# Tuning an antibody against a bacterial amidotransferase subunit

Target sequence, from bacterial aspartyl/glutamyl-tRNA amidotransferase subunit B: MKQITDSGAIESLVDEVLAANAANVAEFKAGKEKAFNALVGQVMKAAKGKANPQQVNDLLRKKLTD

Starting antibody Fv: VH: EVQLVESGGGLVQPKGSLKLSCAASGFTFSKYYMNWVRQAPGKGLEWVARIRVKALDYATYYADSVKDRFTISRDDSQSMLYLQMNNLKTEDTAMYYCVRINNTTVGGIYTLYFDYWGQGTLVTVSA VL: DIQMTQSTSSLSASLGDRVTISCRASQDDGLGVNWYQQKPDGTVKVLIYYADYLASGVPSRFSGSGSGTDYSLTISNLEQEDIATYFCQQGDDVPITFGGGTKLEIK

A model of the two together, with the target as the first chain:
Amino acid sequence: MKQITDSGAIESLVDEVLAANAANVAEFKAGKEKAFNALVGQVMKAAKGKANPQQVNDLLRKKLTD
Amino acid sequence: EVQLVESGGGLVQPKGSLKLSCAASGFTFSKYYMNWVRQAPGKGLEWVARIRVKALDYATYYADSVKDRFTISRDDSQSMLYLQMNNLKTEDTAMYYCVRINNTTVGGIYTLYFDYWGQGTLVTVSA
Amino acid sequence: DIQMTQSTSSLSASLGDRVTISCRASQDDGLGVNWYQQKPDGTVKVLIYYADYLASGVPSRFSGSGSGTDYSLTISNLEQEDIATYFCQQGDDVPITFGGGTKLEIK
């Protein structure tokens, strides 16, 4: 299975997941750090397992905390 | 080199107030959650407060033992962390550590740990 | 809230020994625990994060293990500089809780 390596493609998936998962984003913003892992799972699902998990985590962290 | 230097500790009477400072250097302070952790003499470590980053509205969290008496704050332009302590009690006597949170991904799991600790500043609350 | 219990408050061992320090969480929150070393002068550093990942610069004689509610820290080939108090801590969500600590002495 080939990984998606285009950072723009991964970033688009991350943006879609953040928009579609307002409840998990709200929990994370309310202080529930574990809600972050739920968001990672949704991005991996959207990528059909073809995204690098570390890259997904890094982008989500950046989008949520930068 | 990451450095965290606490100051502002001292002797204070019960019901008094004290403000602790922590000067941070060697990293981009604004990117990190910051915490205070304390240790009473001869006792273990107790988490006191956390402050998040600007993107998370600088949200704050407190241990029940200090809620409504302590206020954590930060000044990202000066790389300073603060702890305002009001209505102090003898049980607040402790070494107070400024602590940085590192976040990382391990096996696809987001996790947090306290990666750098200051040397501490001693607060003594005694009549 | 999760309570972290270190049932052994102090232990003595000889140089070169292998020692194991235990930590139990009152419930499994799906996360590993972190381990910290506090030297006699009060300085604190992280040793292990997420149960068994070695922090940068920590000697390989330190290792962590465990899952669920039961965790341990192992020090192989004990050295003089390992005299310290060791704390476990549950991971991410506030309130953050530490074990009561285990003081290690060289006999």

The site was largely helical, spanning Phe28 to Val40 and Pro53 to Asp66. Heavy-chain loops met both stretches, while the light chain sat beside Glu33 and Lys34.

H: and L: mark the antibody's heavy and light chains, each numbered sequentially, and unprefixed residues belong to the target. Each step modified the parent, the best design so far. All structures and binding effects were computed, and none was tested experimentally.

## 1. L:Asp92→Leu

Predicted affinity increased with this CDR-L3 substitution, making it the parent. Aspartate had rested against Glu33, whereas leucine touched both Glu33 and Lys34, and H:Tyr110 gained a hydrogen bond to Glu33. Replacing a negative charge beside a glutamate with nonpolar surface probably helped.

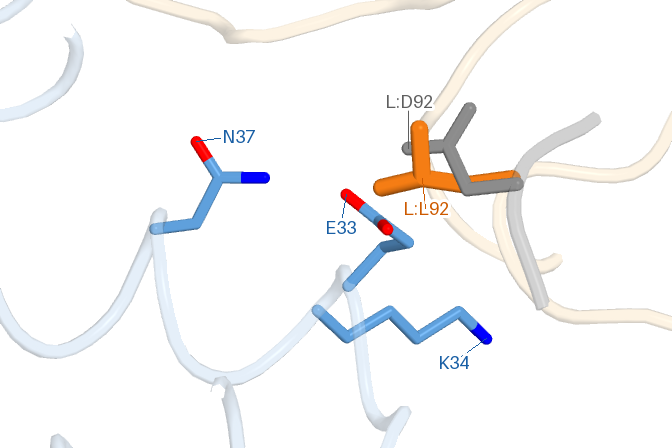
L:Asp92→Leu near Glu33, Lys34 and Asn37, with the old side chain gray, the new one orange and target residues blue. In every panel, a dashed line is a polar contact in that particular model; the text follows the consensus of the predictions, so the two can differ.

## 2. H:Tyr33→Lys + H:Thr105→Pro + H:Tyr110→Phe

Computed binding fell sharply, with no reliable pose. H:Tyr33 in CDR-H1 and H:Tyr110 in CDR-H3 had both hydrogen-bonded to Glu33, and the backbone of H:Thr105 to Gln54. Losing the tyrosine hydroxyls may have hurt, as might proline's rigidity.

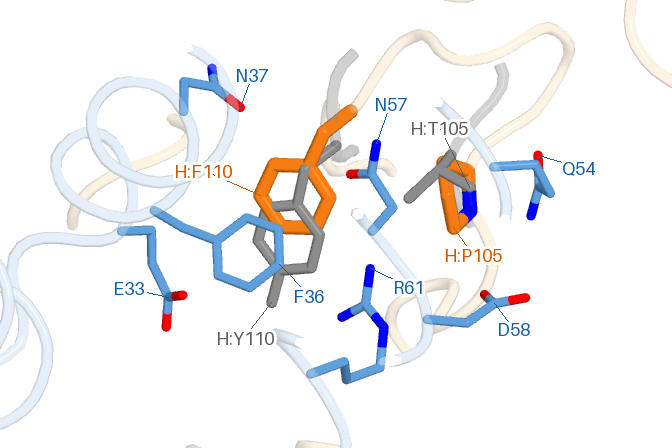
H:Tyr110→Phe and H:Thr105→Pro near Glu33, Gln54 and Arg61.

## 3. H:Tyr110→Pro

This variant came out far behind in the prediction and could not be placed confidently. Tyrosine had bonded to Glu33 and Arg61, leaned on Phe36 and held Asn37 through its backbone. Proline has neither a polar side chain nor a backbone NH, so it probably could not sustain that network.

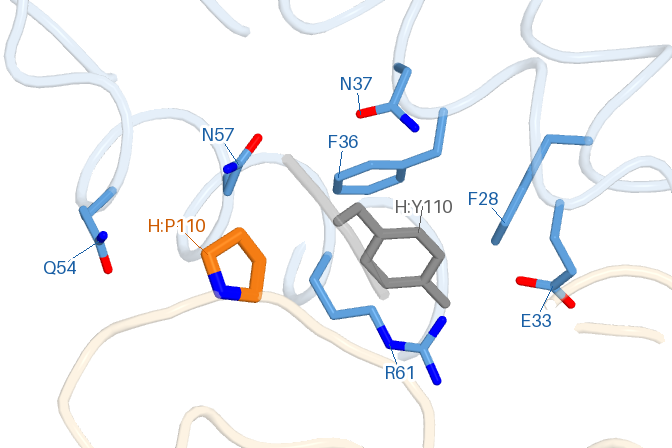
H:Tyr110→Pro overlaid on the parent's pose, near Glu33, Phe36, Asn37 and Arg61.

## 4. H:Tyr33→Ile + H:Leu112→Ile + L:Asp29→Asn

Predicted affinity decreased steeply, and the binding mode became uncertain. H:Leu112 in CDR-H3 had touched Glu33, while L:Asp29 in CDR-L1 only grazed Lys34. Isoleucine cannot reproduce H:Tyr33's hydrogen bond to Glu33, a plausible but unisolated cause.

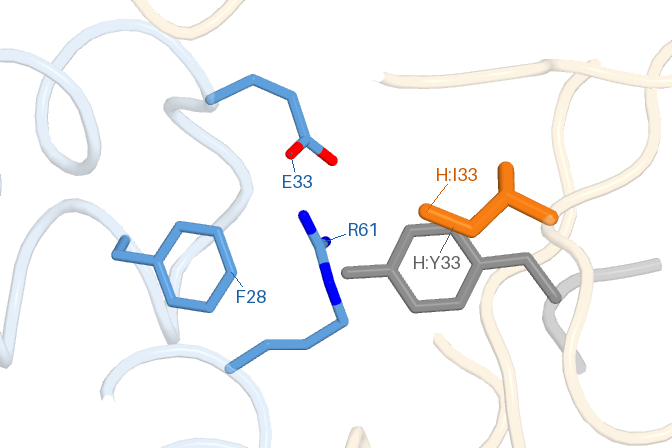
H:Tyr33→Ile near Phe28, Glu33 and Arg61.

## 5. H:Asn103→Lys + H:Tyr110→His + H:Phe114→Leu

Computed binding went up, and all three CDR-H3 substitutions were carried forward. Histidine, a smaller polar ring, kept tyrosine's hydrogen bonds and its Phe36 contact. Lysine lay against Arg61 as asparagine had, and position 114 stayed off the target. H:Thr105 and the H:Thr104 backbone gained hydrogen bonds to Arg61, suggesting a better-seated loop, though no single substitution can be credited.

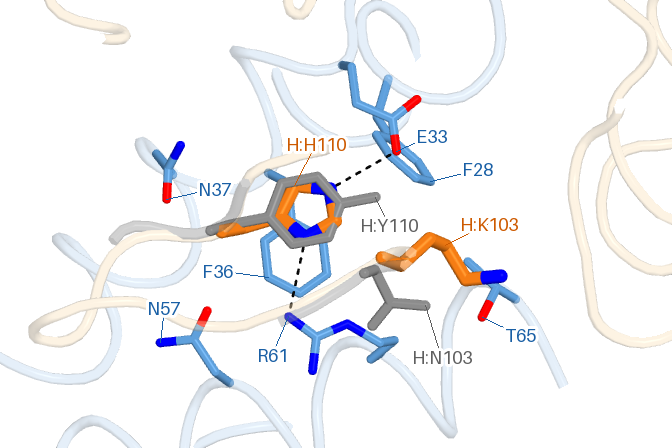
H:Tyr110→His and H:Asn103→Lys near Glu33, Phe36 and Arg61.

## 6. H:Thr105→Ile + L:Leu31→Thr + L:Asp93→Gln

The prediction put this combination far behind. Lacking a hydroxyl, isoleucine still touched Gln54 and Asn57 but made no bond to Arg61, and H:Thr104 and H:His110 lost theirs too. L:Thr31 gave up leucine's contact with Lys34, while glutamine lost aspartate's bonds to the Glu33 and Lys34 backbone. Either patch could account for the drop.

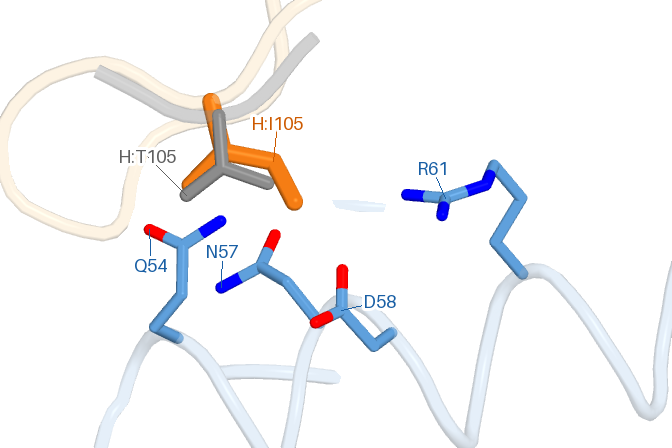
H:Thr105→Ile near Gln54, Asn57 and Arg61.

## 7. H:Leu112→Thr

Predicted affinity decreased. Leucine had packed against Glu33, but threonine made no lasting target contact, and H:Lys103 slipped off Arg61. The shorter, more polar side chain probably filled the space less well.

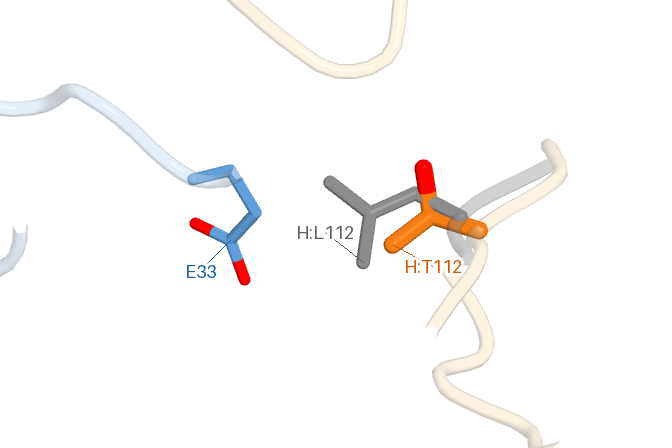
H:Leu112→Thr beside Glu33.

## 8. H:Leu56→Ile + H:Leu112→Asp + L:Asp29→Phe

Computed binding dropped heavily, leaving no trustworthy pose. In the parent, H:Leu56 in CDR-H2 touched Phe28 and the L:Asp29 backbone bonded to Lys34. Aspartate at 112 would put a negative charge beside Glu33, making repulsion one possible cause.

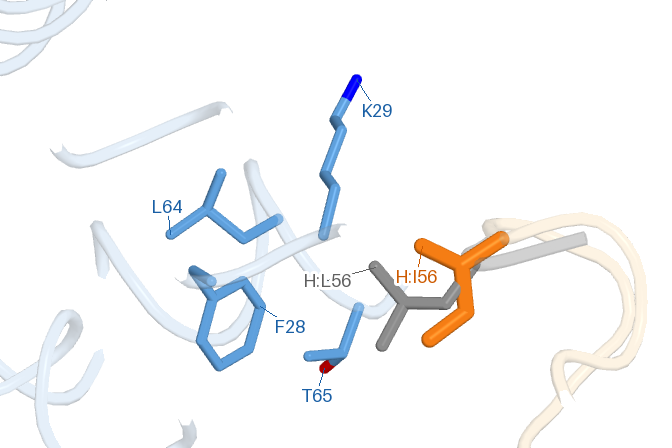
H:Leu56→Ile overlaid on the parent's pose, near Phe28 and Lys29.

## 9. H:Lys31→Tyr + H:Tyr33→Leu + L:Leu92→Gly

This design fell far behind in the prediction, without a dependable pose. H:Lys31 in CDR-H1 had made no stable contact, but the other two residues both touched Glu33. Removing tyrosine's hydroxyl and the whole L:Leu92 side chain probably left that glutamate poorly held.

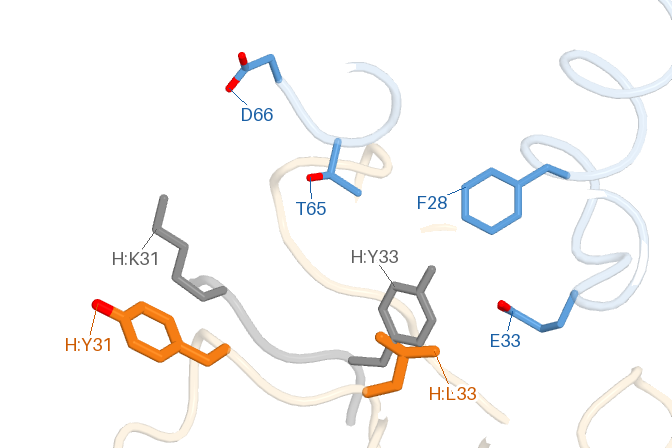
H:Tyr33→Leu and H:Lys31→Tyr near Phe28, Glu33 and Thr65.

## 10. H:Lys103→His + H:Thr105→Tyr + L:Leu92→Lys

A large decrease in predicted affinity followed. Histidine gained a hydrogen bond to Arg61, while tyrosine reached Pro53 but lost threonine's bond to Arg61. L:Lys92 merely brushed Glu33 despite its complementary charge. Bonds from H:Gly108 to Asn57, H:Thr104 to Arg61 and H:His110 to Glu33 also vanished, so the new contacts may have come at the expense of CDR-H3's fit.

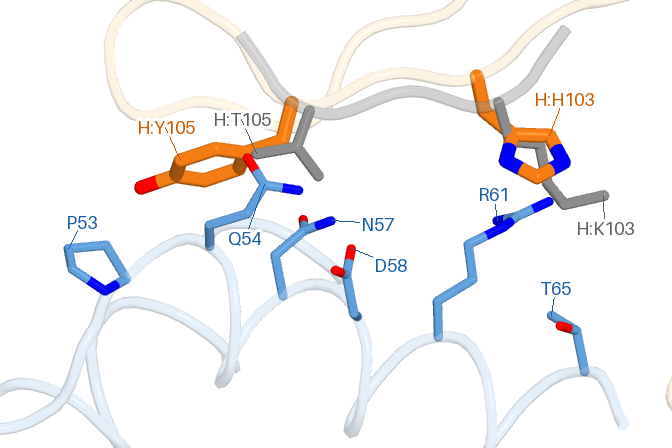
H:Thr105→Tyr and H:Lys103→His near Pro53, Asn57 and Arg61.

## 11. H:Arg52→Gly + H:Lys103→Phe + H:Leu112→Phe

Computed binding went down sharply, and no convincing pose emerged. H:Arg52 in CDR-H2 had formed a salt bridge with Glu33 and bonded to the Phe28 and Lys29 backbone. Glycine can replace none of that, although the new rings might also have crowded Arg61 and Glu33.

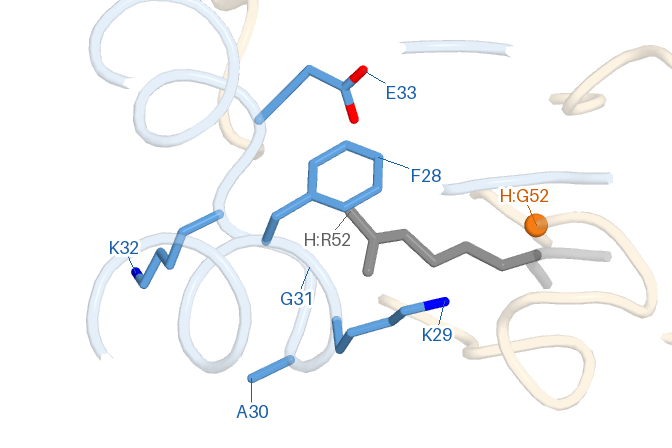
H:Arg52→Gly near Phe28, Lys29, Gly31 and Glu33.

## 12. H:Leu112→Ile

Predicted affinity was essentially unchanged, so the parent stayed. Isoleucine packed against Glu33 as leucine had, suggesting that nonpolar bulk of this size matters more than branching. That hints that the other substitutions drove the loss in step 4, albeit in a different parent.

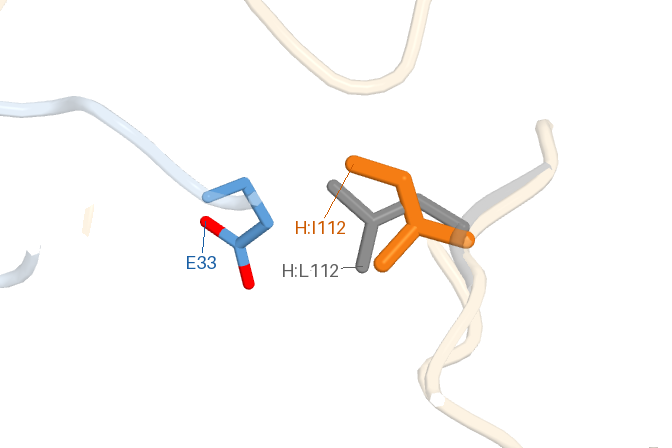
H:Leu112→Ile beside Glu33.

## 13. L:Ile96→Val

The variant finished level in the prediction and was not kept. Neither side chain at this CDR-L3 position held a target contact. The L:Asp29 backbone bond to Lys34 disappeared at no apparent cost.

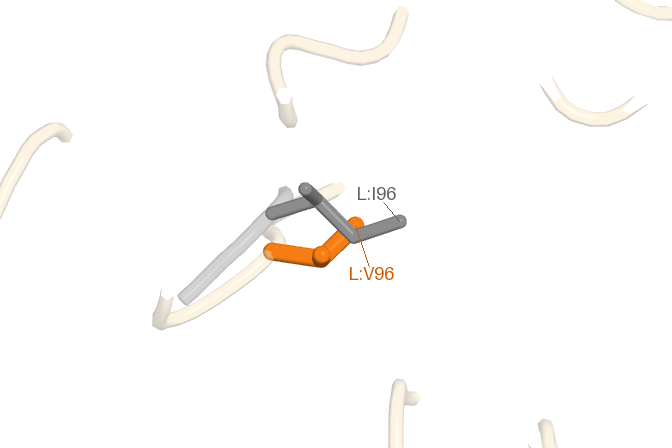
L:Ile96→Val, with no target residue close enough to show.

## 14. H:Leu56→Val + H:Thr105→Ser + H:Leu112→Asp

Computed binding fell a long way, and the pose was unresolved. Valine and serine trimmed side chains that had touched Phe28 and the Gln54 and Asn57 pair, respectively. As in step 8, aspartate replaced a leucine facing Glu33, though position 56 changed both times too.

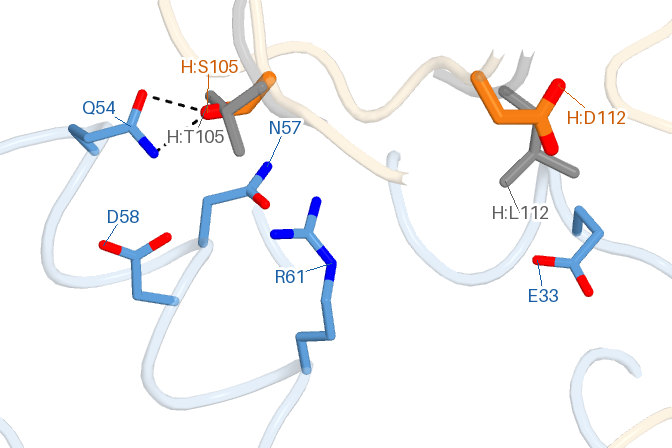
H:Thr105→Ser and H:Leu112→Asp near Glu33, Gln54, Asn57 and Arg61.

## 15. L:Asp93→Trp

This CDR-L3 substitution greatly decreased predicted affinity and left no credible pose. Aspartate had sat against Lys32 and Lys34, bonding to the backbone of Glu33 and Lys34. A compact carboxylate seems to suit that spot, since bulky tryptophan cannot mimic it and even glutamine had lost those bonds.

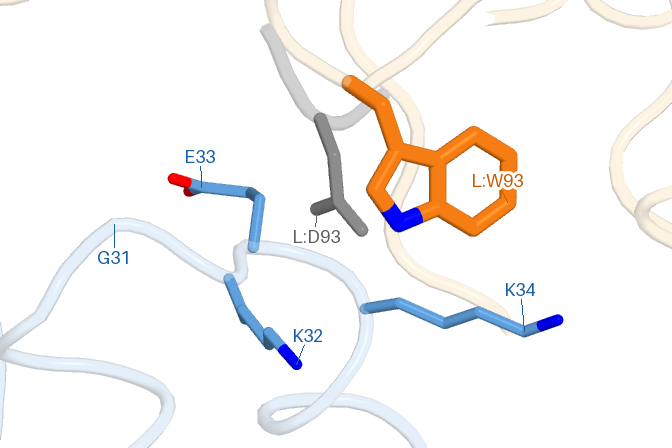
L:Asp93→Trp overlaid on the parent's pose, near Lys32, Glu33 and Lys34.

## 16. H:Leu56→Gly

Glycine came out behind in the prediction. Leucine's contact with Phe28 was lost, and H:Arg52 traded Gly31 for Phe28. New bonds from framework H:Tyr61 to the Lys29 backbone and H:Lys103 to the Thr65 backbone apparently did not make up for the missing hydrophobic packing.

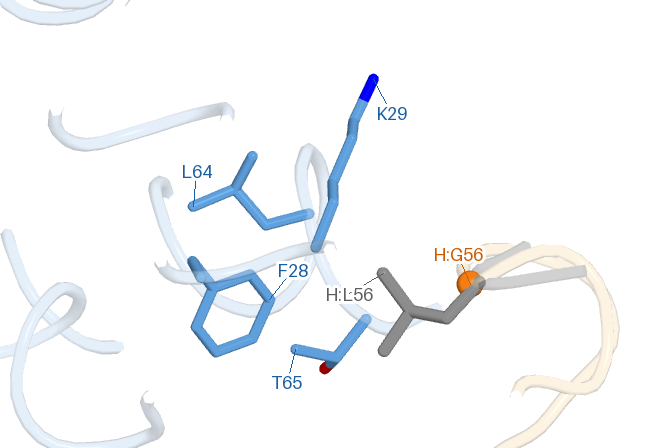
H:Leu56→Gly near Phe28 and Lys29.

## 17. H:Thr104→Gly + H:Val106→Pro + L:Asp29→Glu

Predicted affinity increased greatly, and all three substitutions were kept. The longer glutamate formed a salt bridge with Lys34, where aspartate had offered a backbone bond. In CDR-H3, glycine preserved the backbone bond to Arg61, position 106 remained out of contact, and H:Thr105 gained a hydrogen bond to Gln54. The salt bridge, a reshaped loop or both could explain the gain.

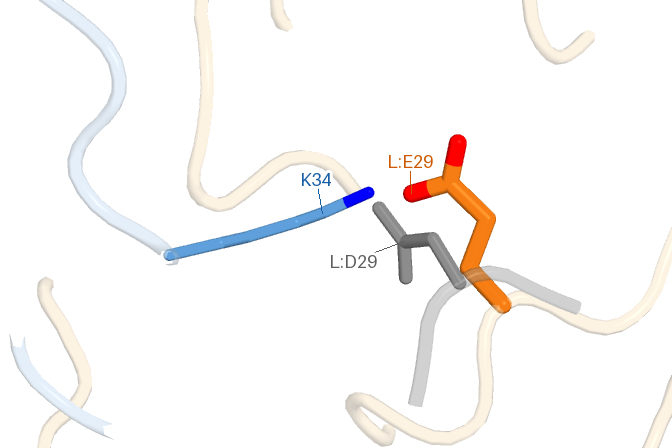
L:Asp29→Glu beside Lys34.

## What this target wants

The best design combined steps 1, 5 and 17, with a confidently modeled interface and predicted binding far above the start.

Final antibody: VH: EVQLVESGGGLVQPKGSLKLSCAASGFTFSKYYMNWVRQAPGKGLEWVARIRVKALDYATYYADSVKDRFTISRDDSQSMLYLQMNNLKTEDTAMYYCVRINKGTPGGIHTLYLDYWGQGTLVTVSA VL: DIQMTQSTSSLSASLGDRVTISCRASQDEGLGVNWYQQKPDGTVKVLIYYADYLASGVPSRFSGSGSGTDYSLTISNLEQEDIATYFCQQGLDVPITFGGGTKLEIK

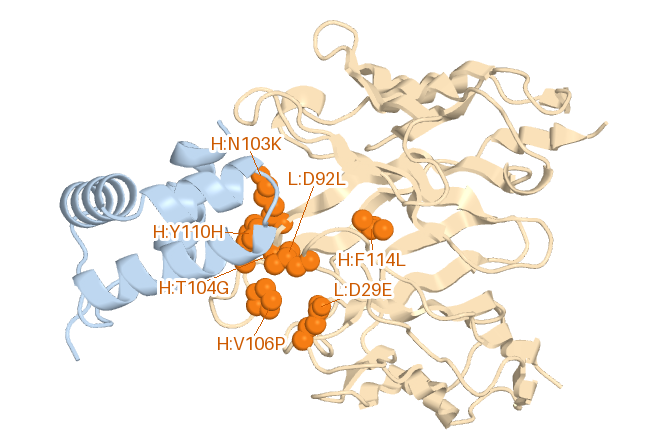
The final complex, with the target pale blue, the antibody pale orange and side chains that differ from the start as orange spheres.

The predictions favor surrounding Glu33 with polar partners (H:Tyr33, H:Arg52 and H:His110) and nonpolar packing (L:Leu92, and leucine or isoleucine at heavy position 112). Around Lys34, they favor the compact L:Asp93, with L:Glu29 and L:Leu31 alongside. Phe28 appears to want a hydrophobic neighbor such as H:Leu56, while the small, polar H:Thr105 and the CDR-H3 backbone hold Gln54, Asn57 and Arg61.

Single substitutions argue against proline at heavy position 110, threonine at 112, glycine at 56 and tryptophan at light position 93. Replacing H:Tyr33, H:Arg52 or H:Thr105, or placing an acid at heavy position 112, also looks risky, although that evidence came only from combined substitutions.